# Nanobody design against a Solobacterium HAD hydrolase

The target was a TIGR02254 family HAD hydrolase from Solobacterium, possibly a single domain of it.

Target sequence: MIKTILWDIDGTILDFHSSAENSLKNTFKKFGYGEITDELLHMYEGINDVYWRKLEKGEITKEKLLVERFVEFFRKIGIENARAKEFNQAYLNGLLDTIVFMPEAYETVKKLHLKYKQYIVTNGVKQLQHKKISKAKIEEFFDDIFISDEIGYEKPQIEFFNHVFDRIEPQNRDEVIIIGDSLTSDIAGGIRAGIHTCWYHPSNEENHSDIKPECTVTSHLAFQELLKQL

Starting nanobody: QLQLVESGGGLVQAGGSMRLSCAASGTTELITMGWHRQAPGKQRELVARIDDPGTYYDDSVKGRFTISRDNTKNTVYLQMNSLKVEDTAVYYCAALELDKPRGRIILDEYWGQGTQVTVSS

Folding the sequences together gives this model.
Amino acid sequence: MIKTILWDIDGTILDFHSSAENSLKNTFKKFGYGEITDELLHMYEGINDVYWRKLEKGEITKEKLLVERFVEFFRKIGIENARAKEFNQAYLNGLLDTIVFMPEAYETVKKLHLKYKQYIVTNGVKQLQHKKISKAKIEEFFDDIFISDEIGYEKPQIEFFNHVFDRIEPQNRDEVIIIGDSLTSDIAGGIRAGIHTCWYHPSNEENHSDIKPECTVTSHLAFQELLKQL
Amino acid sequence: QLQLVESGGGLVQAGGSMRLSCAASGTTELITMGWHRQAPGKQRELVARIDDPGTYYDDSVKGRFTISRDNTKNTVYLQMNSLKVEDTAVYYCAALELDKPRGRIILDEYWGQGTQVTVSS
């Protein structure tokens, strides 16, 4: 019987893709770098994914990641004398301009709060994640918030989950489920931690990795039904 | 590939009745079927849902709408009585497909194309 839900936030509760696209476009305009086309957005997303994978493996610091992804992006698209550090700061601030829930996400976390202990577990920048959660007005639905930047470890690292479990002290790890959109962070981490895993992928794309989630849902309503099956 | 096909929409006078049908094509297990609606300028909202063991109705339709399901045909019905102008919307069929490959649990939500229901005064 599940009693505790660990929630990823970006891409699971909040529509990070919309926030990221909007911030990238606006920051490009602010810096005079032109317009972001769909092709340039996909290129950036590919670069960003590589850097976050490095962070997950402990191969780069977050401080380097946040700037170096833009250094590489600007080099590939031919922007000379780019101000990547200043660009990153403006980009991160711009993520707060568009706070949108994934479909049914607000109603789901609110409803499940009445029955489950709920915690946020997120790989992110400390101040940014706190501001997102505050602007989304969802703090009251969670018993605690765990941010990798505050802990010093990233999902899927077992140290991150050890810190979480030291604080929440579940009676049995079989009573815990993690839900998230990232196979390499949320699902791999949940498998390592010995808890139930639920891959949330509303785009319904195929899993091309070796990571095998126990459960898969394409919507928050499906997640609510899944909890009844467990 | 699972497809949901709605039928039964159209124009009806206030106080009238209408029955929507949604047939699911395929051989997979559907654990939940239901109806959502989207009025002009509004967000899509859940109207009614049927699963095992029961049914759910939005407060705005309780006592007027009845959802039922024929499991042998993978078809869900929405009987709408005492219709109001406020019920005017595009009605979408939705279903949750349960699949358990090699002990895993996969729940996917599928949607129909929608059918227009217009209630005139």

Every structure and every effect on binding described here came from computation, not from experiment.

## The binder's CDR loops

The first mutant combined I105N, D108Y and E109Q in CDR3, and it came out behind the starting design in the prediction. It replaced a hydrophobic side chain with an amide and removed two negative charges. Neither nanobody could be placed reliably on the target, so no contact explained the loss. The starting sequence remained the working design.

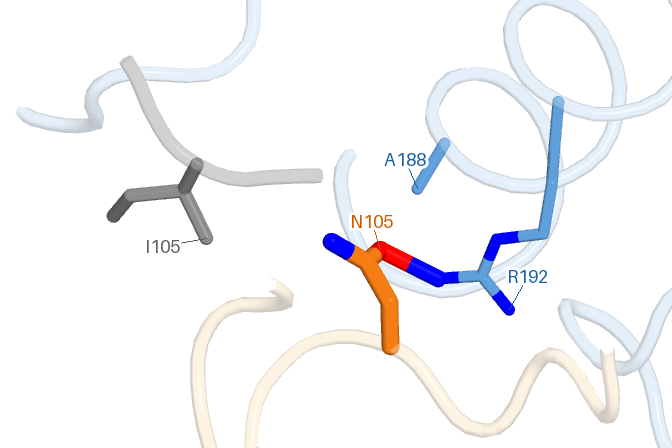
I105N near target Ala188 and Arg192, with the old binder laid onto the new pose, the old side chain in gray, the new one in orange and target residues in blue. The close-ups each come from a single predicted structure, whose polar contacts are dashed; some don't hold up in repeat predictions, and the text doesn't count them.

D52G in CDR2, together with L96V and I106Y in CDR3, underperformed in silico. An acid gave way to flexible glycine, one aliphatic side chain shrank and another became aromatic. The binding mode stayed uncertain, and the changes could not be judged separately.

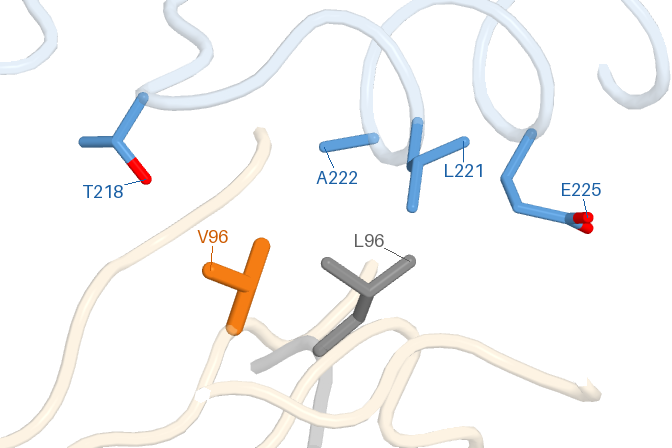
L96V beside target Thr218, Leu221, Ala222 and Glu225.

The CDR3 combination I106Y, L107H and E109L was predicted to be damaging. It put rings with polar groups in place of two aliphatic side chains and made an acidic position hydrophobic. No dependable complex emerged to show which change mattered.

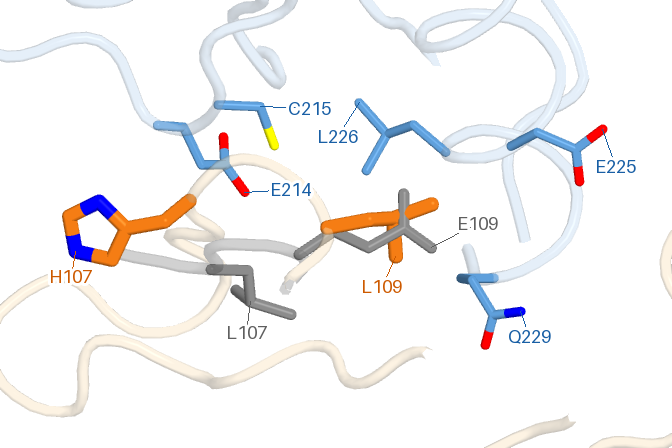
L107H and E109L near target Glu214, Cys215, Glu225 and Leu226, with the old binder laid onto the new pose.

A mutant spanning all three loops, with I31R in CDR1, D51L in CDR2 and R104S in CDR3, fell behind in the prediction. In effect it moved a positive charge from CDR3 to CDR1 and removed an acid, but its position on the target was unresolved.

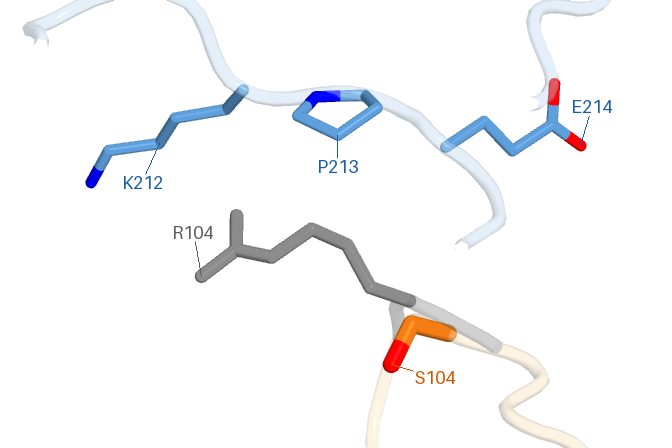
R104S beside target Lys212, Pro213 and Glu214.

With T32H in CDR1 and R104W and I105W in CDR3, the nanobody underperformed in silico. Tryptophans can bury a large surface when a site has room for them, yet this adjacent pair brought no well-defined interface.

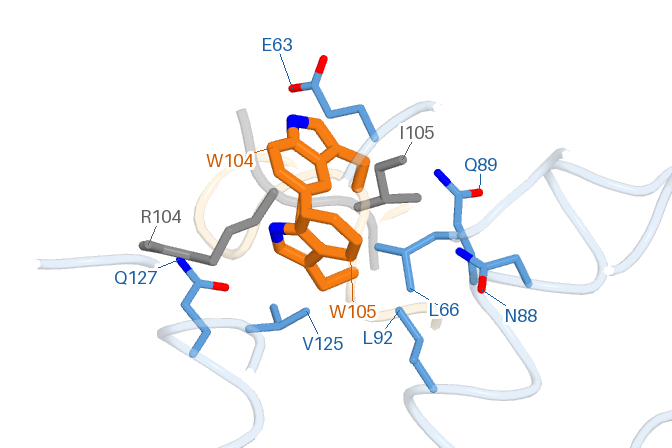
R104W and I105W with target Glu63, Leu66, Leu92 and Val125, the old binder superimposed on the new pose.

D51R, a lone change in CDR2, was predicted to be damaging. The loss belonged to this swap of a short acid for a long base, although the model was too uncertain to tie it to any target residue.

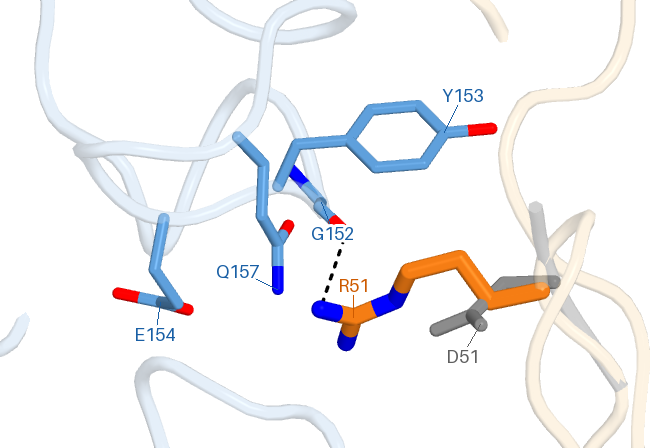
D51R near target Gly152, Tyr153, Glu154 and Gln157, with the old binder laid onto the new pose.

I31M in CDR1, with I106L and L107Y in CDR3, came out behind in the prediction. Two isoleucines lost their branching next to the backbone, and position 107 gained a bulky phenol ring. Again there were no trustworthy contacts to interpret.

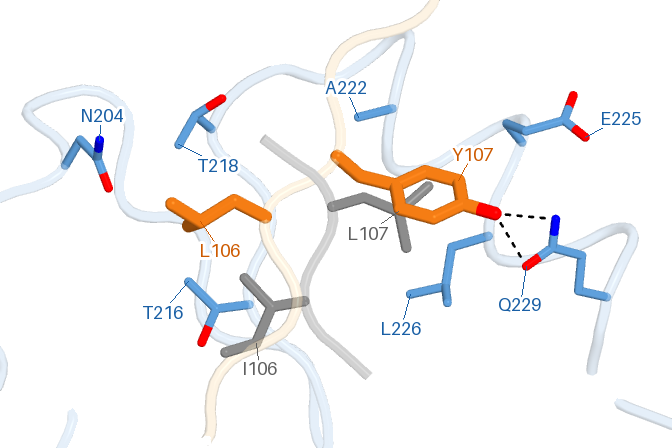
I106L and L107Y among target Thr216, Thr218, Ala222, Glu225 and Leu226.

Combining R49G in CDR2 with I105L and L107S in CDR3 gave a mutant that underperformed in silico. It removed a long basic side chain, reshaped position 105 and left position 107 small and polar. Its placement was doubtful too, and the working design was still the starting sequence.

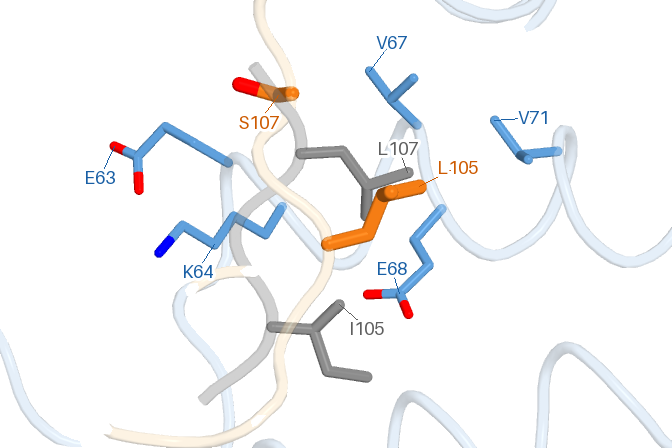
I105L and L107S near target Glu63, Lys64, Val67 and Val71, the old binder superimposed on the new pose.

## CDR3 and the target's C-terminal strand and helix

L107I, alone in CDR3, came out ahead in the prediction and became the working design. Where the leucine version had no reliable placement, the nanobody now settled near the target's C-terminus. The backbone of binder Ile107 hydrogen-bonded to the backbones of target Thr216 and Thr218, along a strand and the loop leaving it. Ile107 also packed against Ala222, Glu225 and Leu226 in the following target helix.

Leucine and isoleucine are isomers of similar hydrophobicity, so shape was the likely cause. Isoleucine branches at the beta carbon and favors an extended backbone, which may have helped CDR3 pair with the target strand while fitting its side chain against the helix.

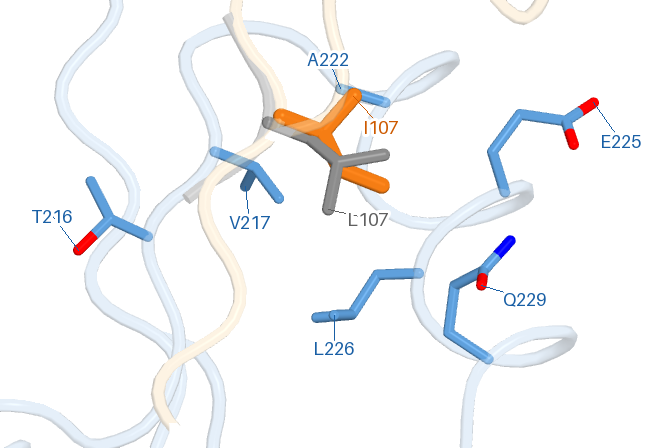
L107I with target Thr216, Val217, Ala222, Glu225 and Leu226.

L96W, near the start of CDR3, was predicted to be severely damaging. Binder Leu96 had rested against target Leu221, Ala222 and Glu225, sharing the helix with Ile107. With tryptophan, the defined binding mode disappeared. The rigid indole was probably too large for a space that suited leucine.

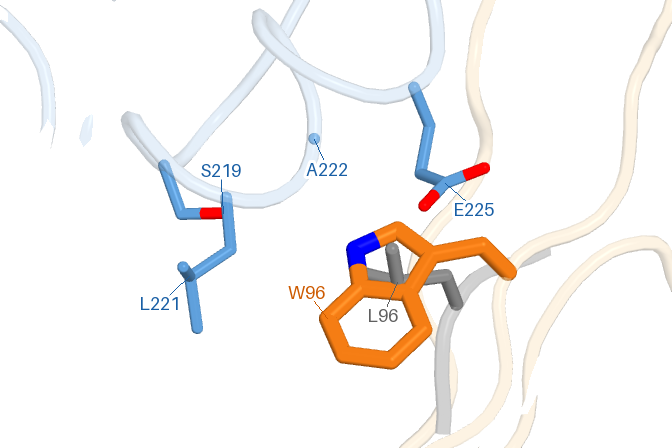
L96W beside target Ser219, Leu221, Ala222 and Glu225.

The mutant carrying I31Y in CDR1 and I107N and D108S in CDR3 fell far behind in the prediction. In the working design, binder Ile31 had leaned on target Glu225, Asp108 had only grazed target Thr218, and Ile107 had engaged both strand and helix. The mutant had no reliable placement. Polar asparagine at the largely hydrophobic 107 site was a plausible cause, though the other two changes could have contributed.

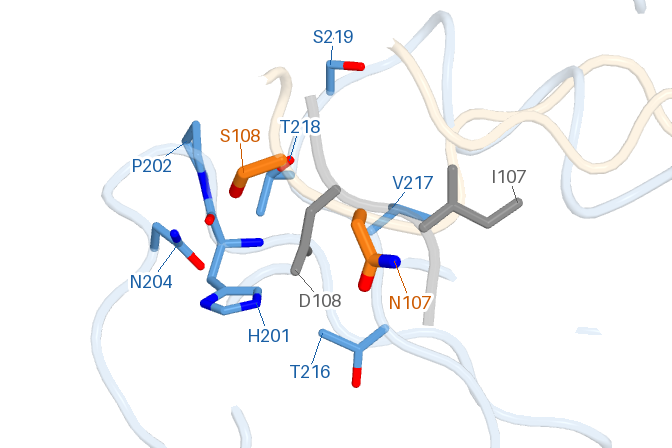
I107N and D108S near target Asn204, Thr216, Val217 and Thr218, with the mutant laid onto the earlier design's pose.

L96V, K100L and I105K, all in CDR3, underperformed by a wide margin in silico. Binder Ile105 had formed backbone hydrogen bonds with target Glu214 and Thr216 and nestled against target Leu226 and Leu230, whereas binder Lys100 had scarcely reached target Gln229. After the changes, the complex was no longer well defined. Lysine at 105 would have put a charge among leucines, and valine at 96 may have been too short to reach the helix, but neither effect was isolated.

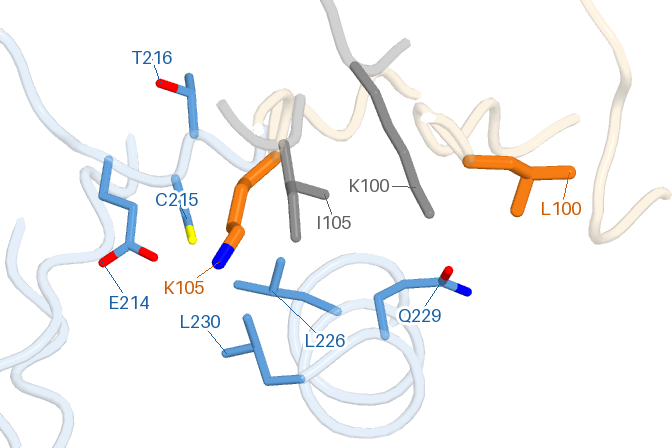
I105K and K100L near target Glu214, Thr216, Leu226, Gln229 and Leu230, with the mutant laid onto the earlier design's pose.

## CDR1 and CDR3 around the helix face

I31L in CDR1 was predicted to be tolerated, leaving the result about the same, and was not carried forward. Binder Leu31 lay against target Glu225 just as isoleucine had. Exchanging these isomers had mattered at position 107, but this contact seemed indifferent to where the side chain branched.

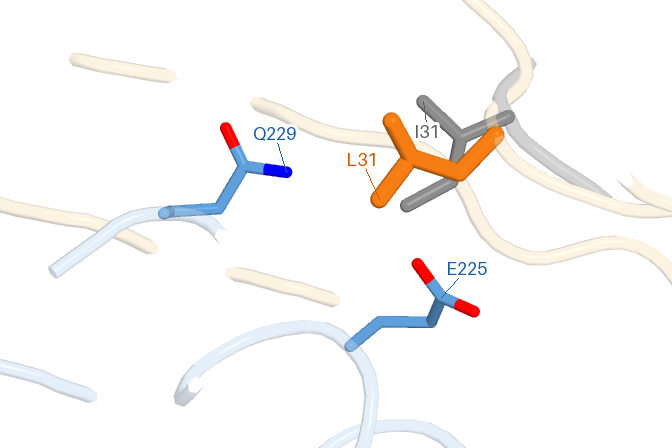
I31L beside target Glu225 and Gln229.

The CDR3 changes L96R, R104V and I107V together came out far behind in the prediction. Binder Leu96 and Ile107 had both covered the target helix, while Arg104 had just brushed target Pro213 and Glu214. No dependable arrangement survived. Arginine at 96 may have fitted poorly against target Leu221 and Ala222, despite the acidic Glu225 nearby. Valine at 107 kept the beta branch but offered less packing surface, so branching there was not enough to sustain this combination.

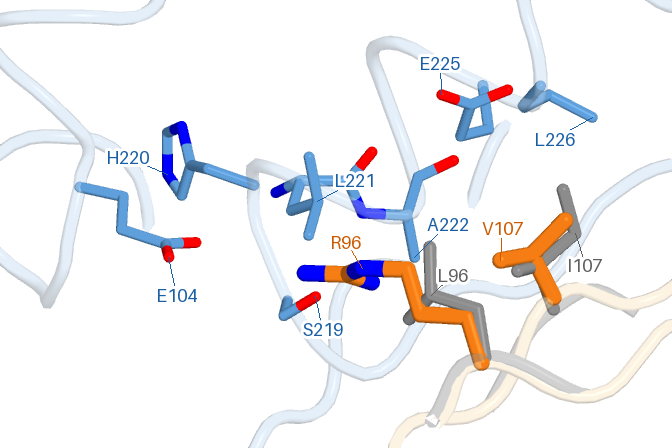
I107V and L96R near target Leu221, Ala222, Glu225 and Leu226, the mutant superimposed on the earlier design's pose.

## The margins of the strand and helix

D108T in CDR3 strongly outperformed the working design in silico and was carried forward alongside L107I. Aspartate had made only glancing contact with target Thr218, whereas threonine packed against it. The change removed a charge that is costly to shield from water, added a methyl group and placed another beta-branched residue beside the paired segment. Any of these could have helped. Tyrosine and serine had appeared here only alongside other changes, so they did not reveal which property counted.

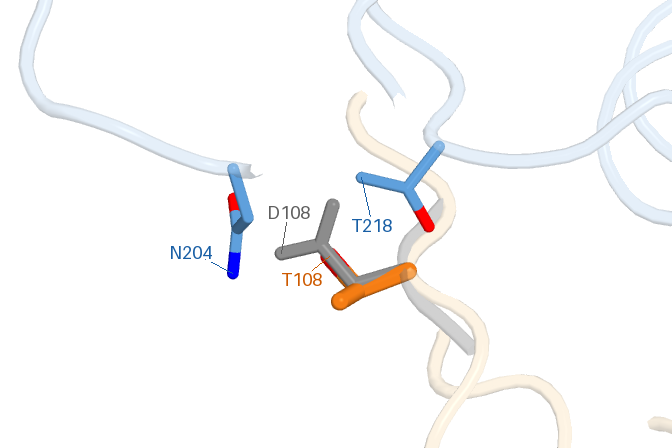
D108T beside target Asn204 and Thr218.

L30I and I31L in CDR1, joined by I106Y in CDR3, were predicted to be advantageous, and all three entered the working design. Binder position 30 made no persistent target contact before or after. Position 31 went from packing against target Glu225 to lightly touching Glu225 and Gln229, and binder Tyr106 lay on target Thr216 as isoleucine had.

These contacts did not explain the gain. I31L had been neutral alone in an earlier background, and I106Y had appeared in two losing mutants of the starting sequence, so no single change could be credited.

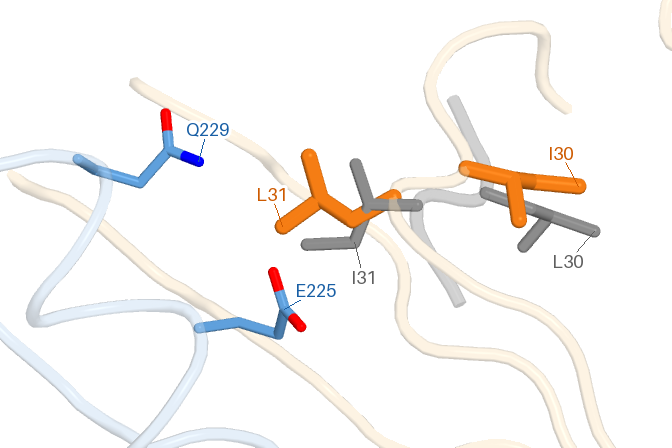
I31L and L30I with target Glu225 and Gln229.

R104K in CDR3 came out about level in the prediction, and the working design kept arginine. Binder Arg104 had by now been hydrogen-bonding to the backbone of target Lys212 and Pro213 and resting against Lys212. Lysine instead packed against target Glu214. The new contact may have offset the lost bonds, or those bonds may have contributed little.

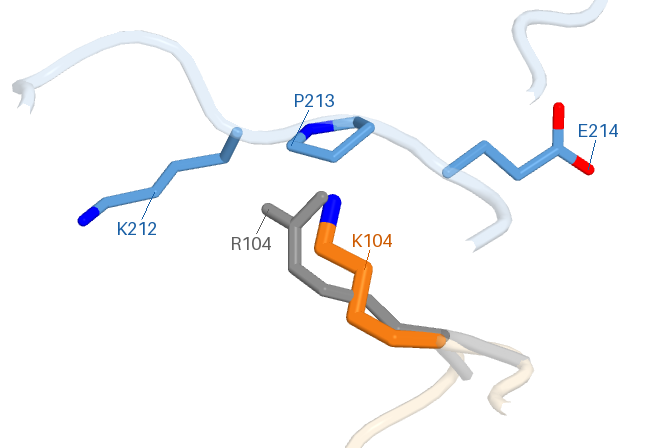
R104K beside target Lys212, Pro213 and Glu214.

## The interface as a whole

The best design overall carried L30I, I31L, I106Y, L107I and D108T. It came out far ahead of the starting nanobody in the prediction, with a confidently modelled interface.

Final nanobody: QLQLVESGGGLVQAGGSMRLSCAASGTTEILTMGWHRQAPGKQRELVARIDDPGTYYDDSVKGRFTISRDNTKNTVYLQMNSLKVEDTAVYYCAALELDKPRGRIYITEYWGQGTQVTVSS

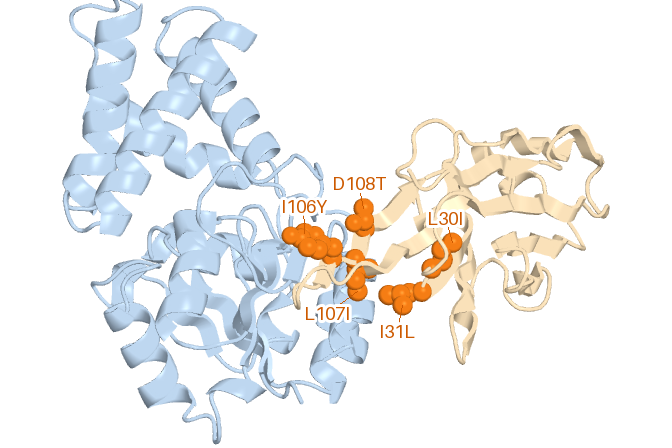
The whole final complex, with the target in pale blue, the binder in pale orange and the side chains that differ from the start as orange spheres.

The predictions favored an extended CDR3 that paired its backbone with target Glu214, Thr216 and Thr218 and laid aliphatic side chains on the adjacent helix. Binder Ile105 and Ile107 did both jobs, and Leu96 extended the packing to target Leu221. Isoleucine at 107 and threonine at 108 had the clearest support, since each gave a predicted gain as a single change. Binder Tyr106 covered target Thr216, and binder Glu109 added a backbone hydrogen bond to target Thr218 and packing against Ser219.

In CDR2, the final model favored a base at 49 and an acid at 51. Binder Arg49 formed a salt bridge with target Glu225, and binder Asp51 with target Lys228. Each also sat near a like charge on the target, Lys111 and Glu225 respectively, and neither was varied once the binding mode was defined. There was latitude at position 31, which accepted isoleucine or leucine, and at 104, which accepted arginine or lysine.

The predictions argued against tryptophan at 96 and, in the starting background, arginine at 51. Less directly, because the changes came in groups, they disfavored charged or polar side chains at 96, 105 and 107. They favored keeping those three positions medium-sized and aliphatic, with threonine alongside at 108.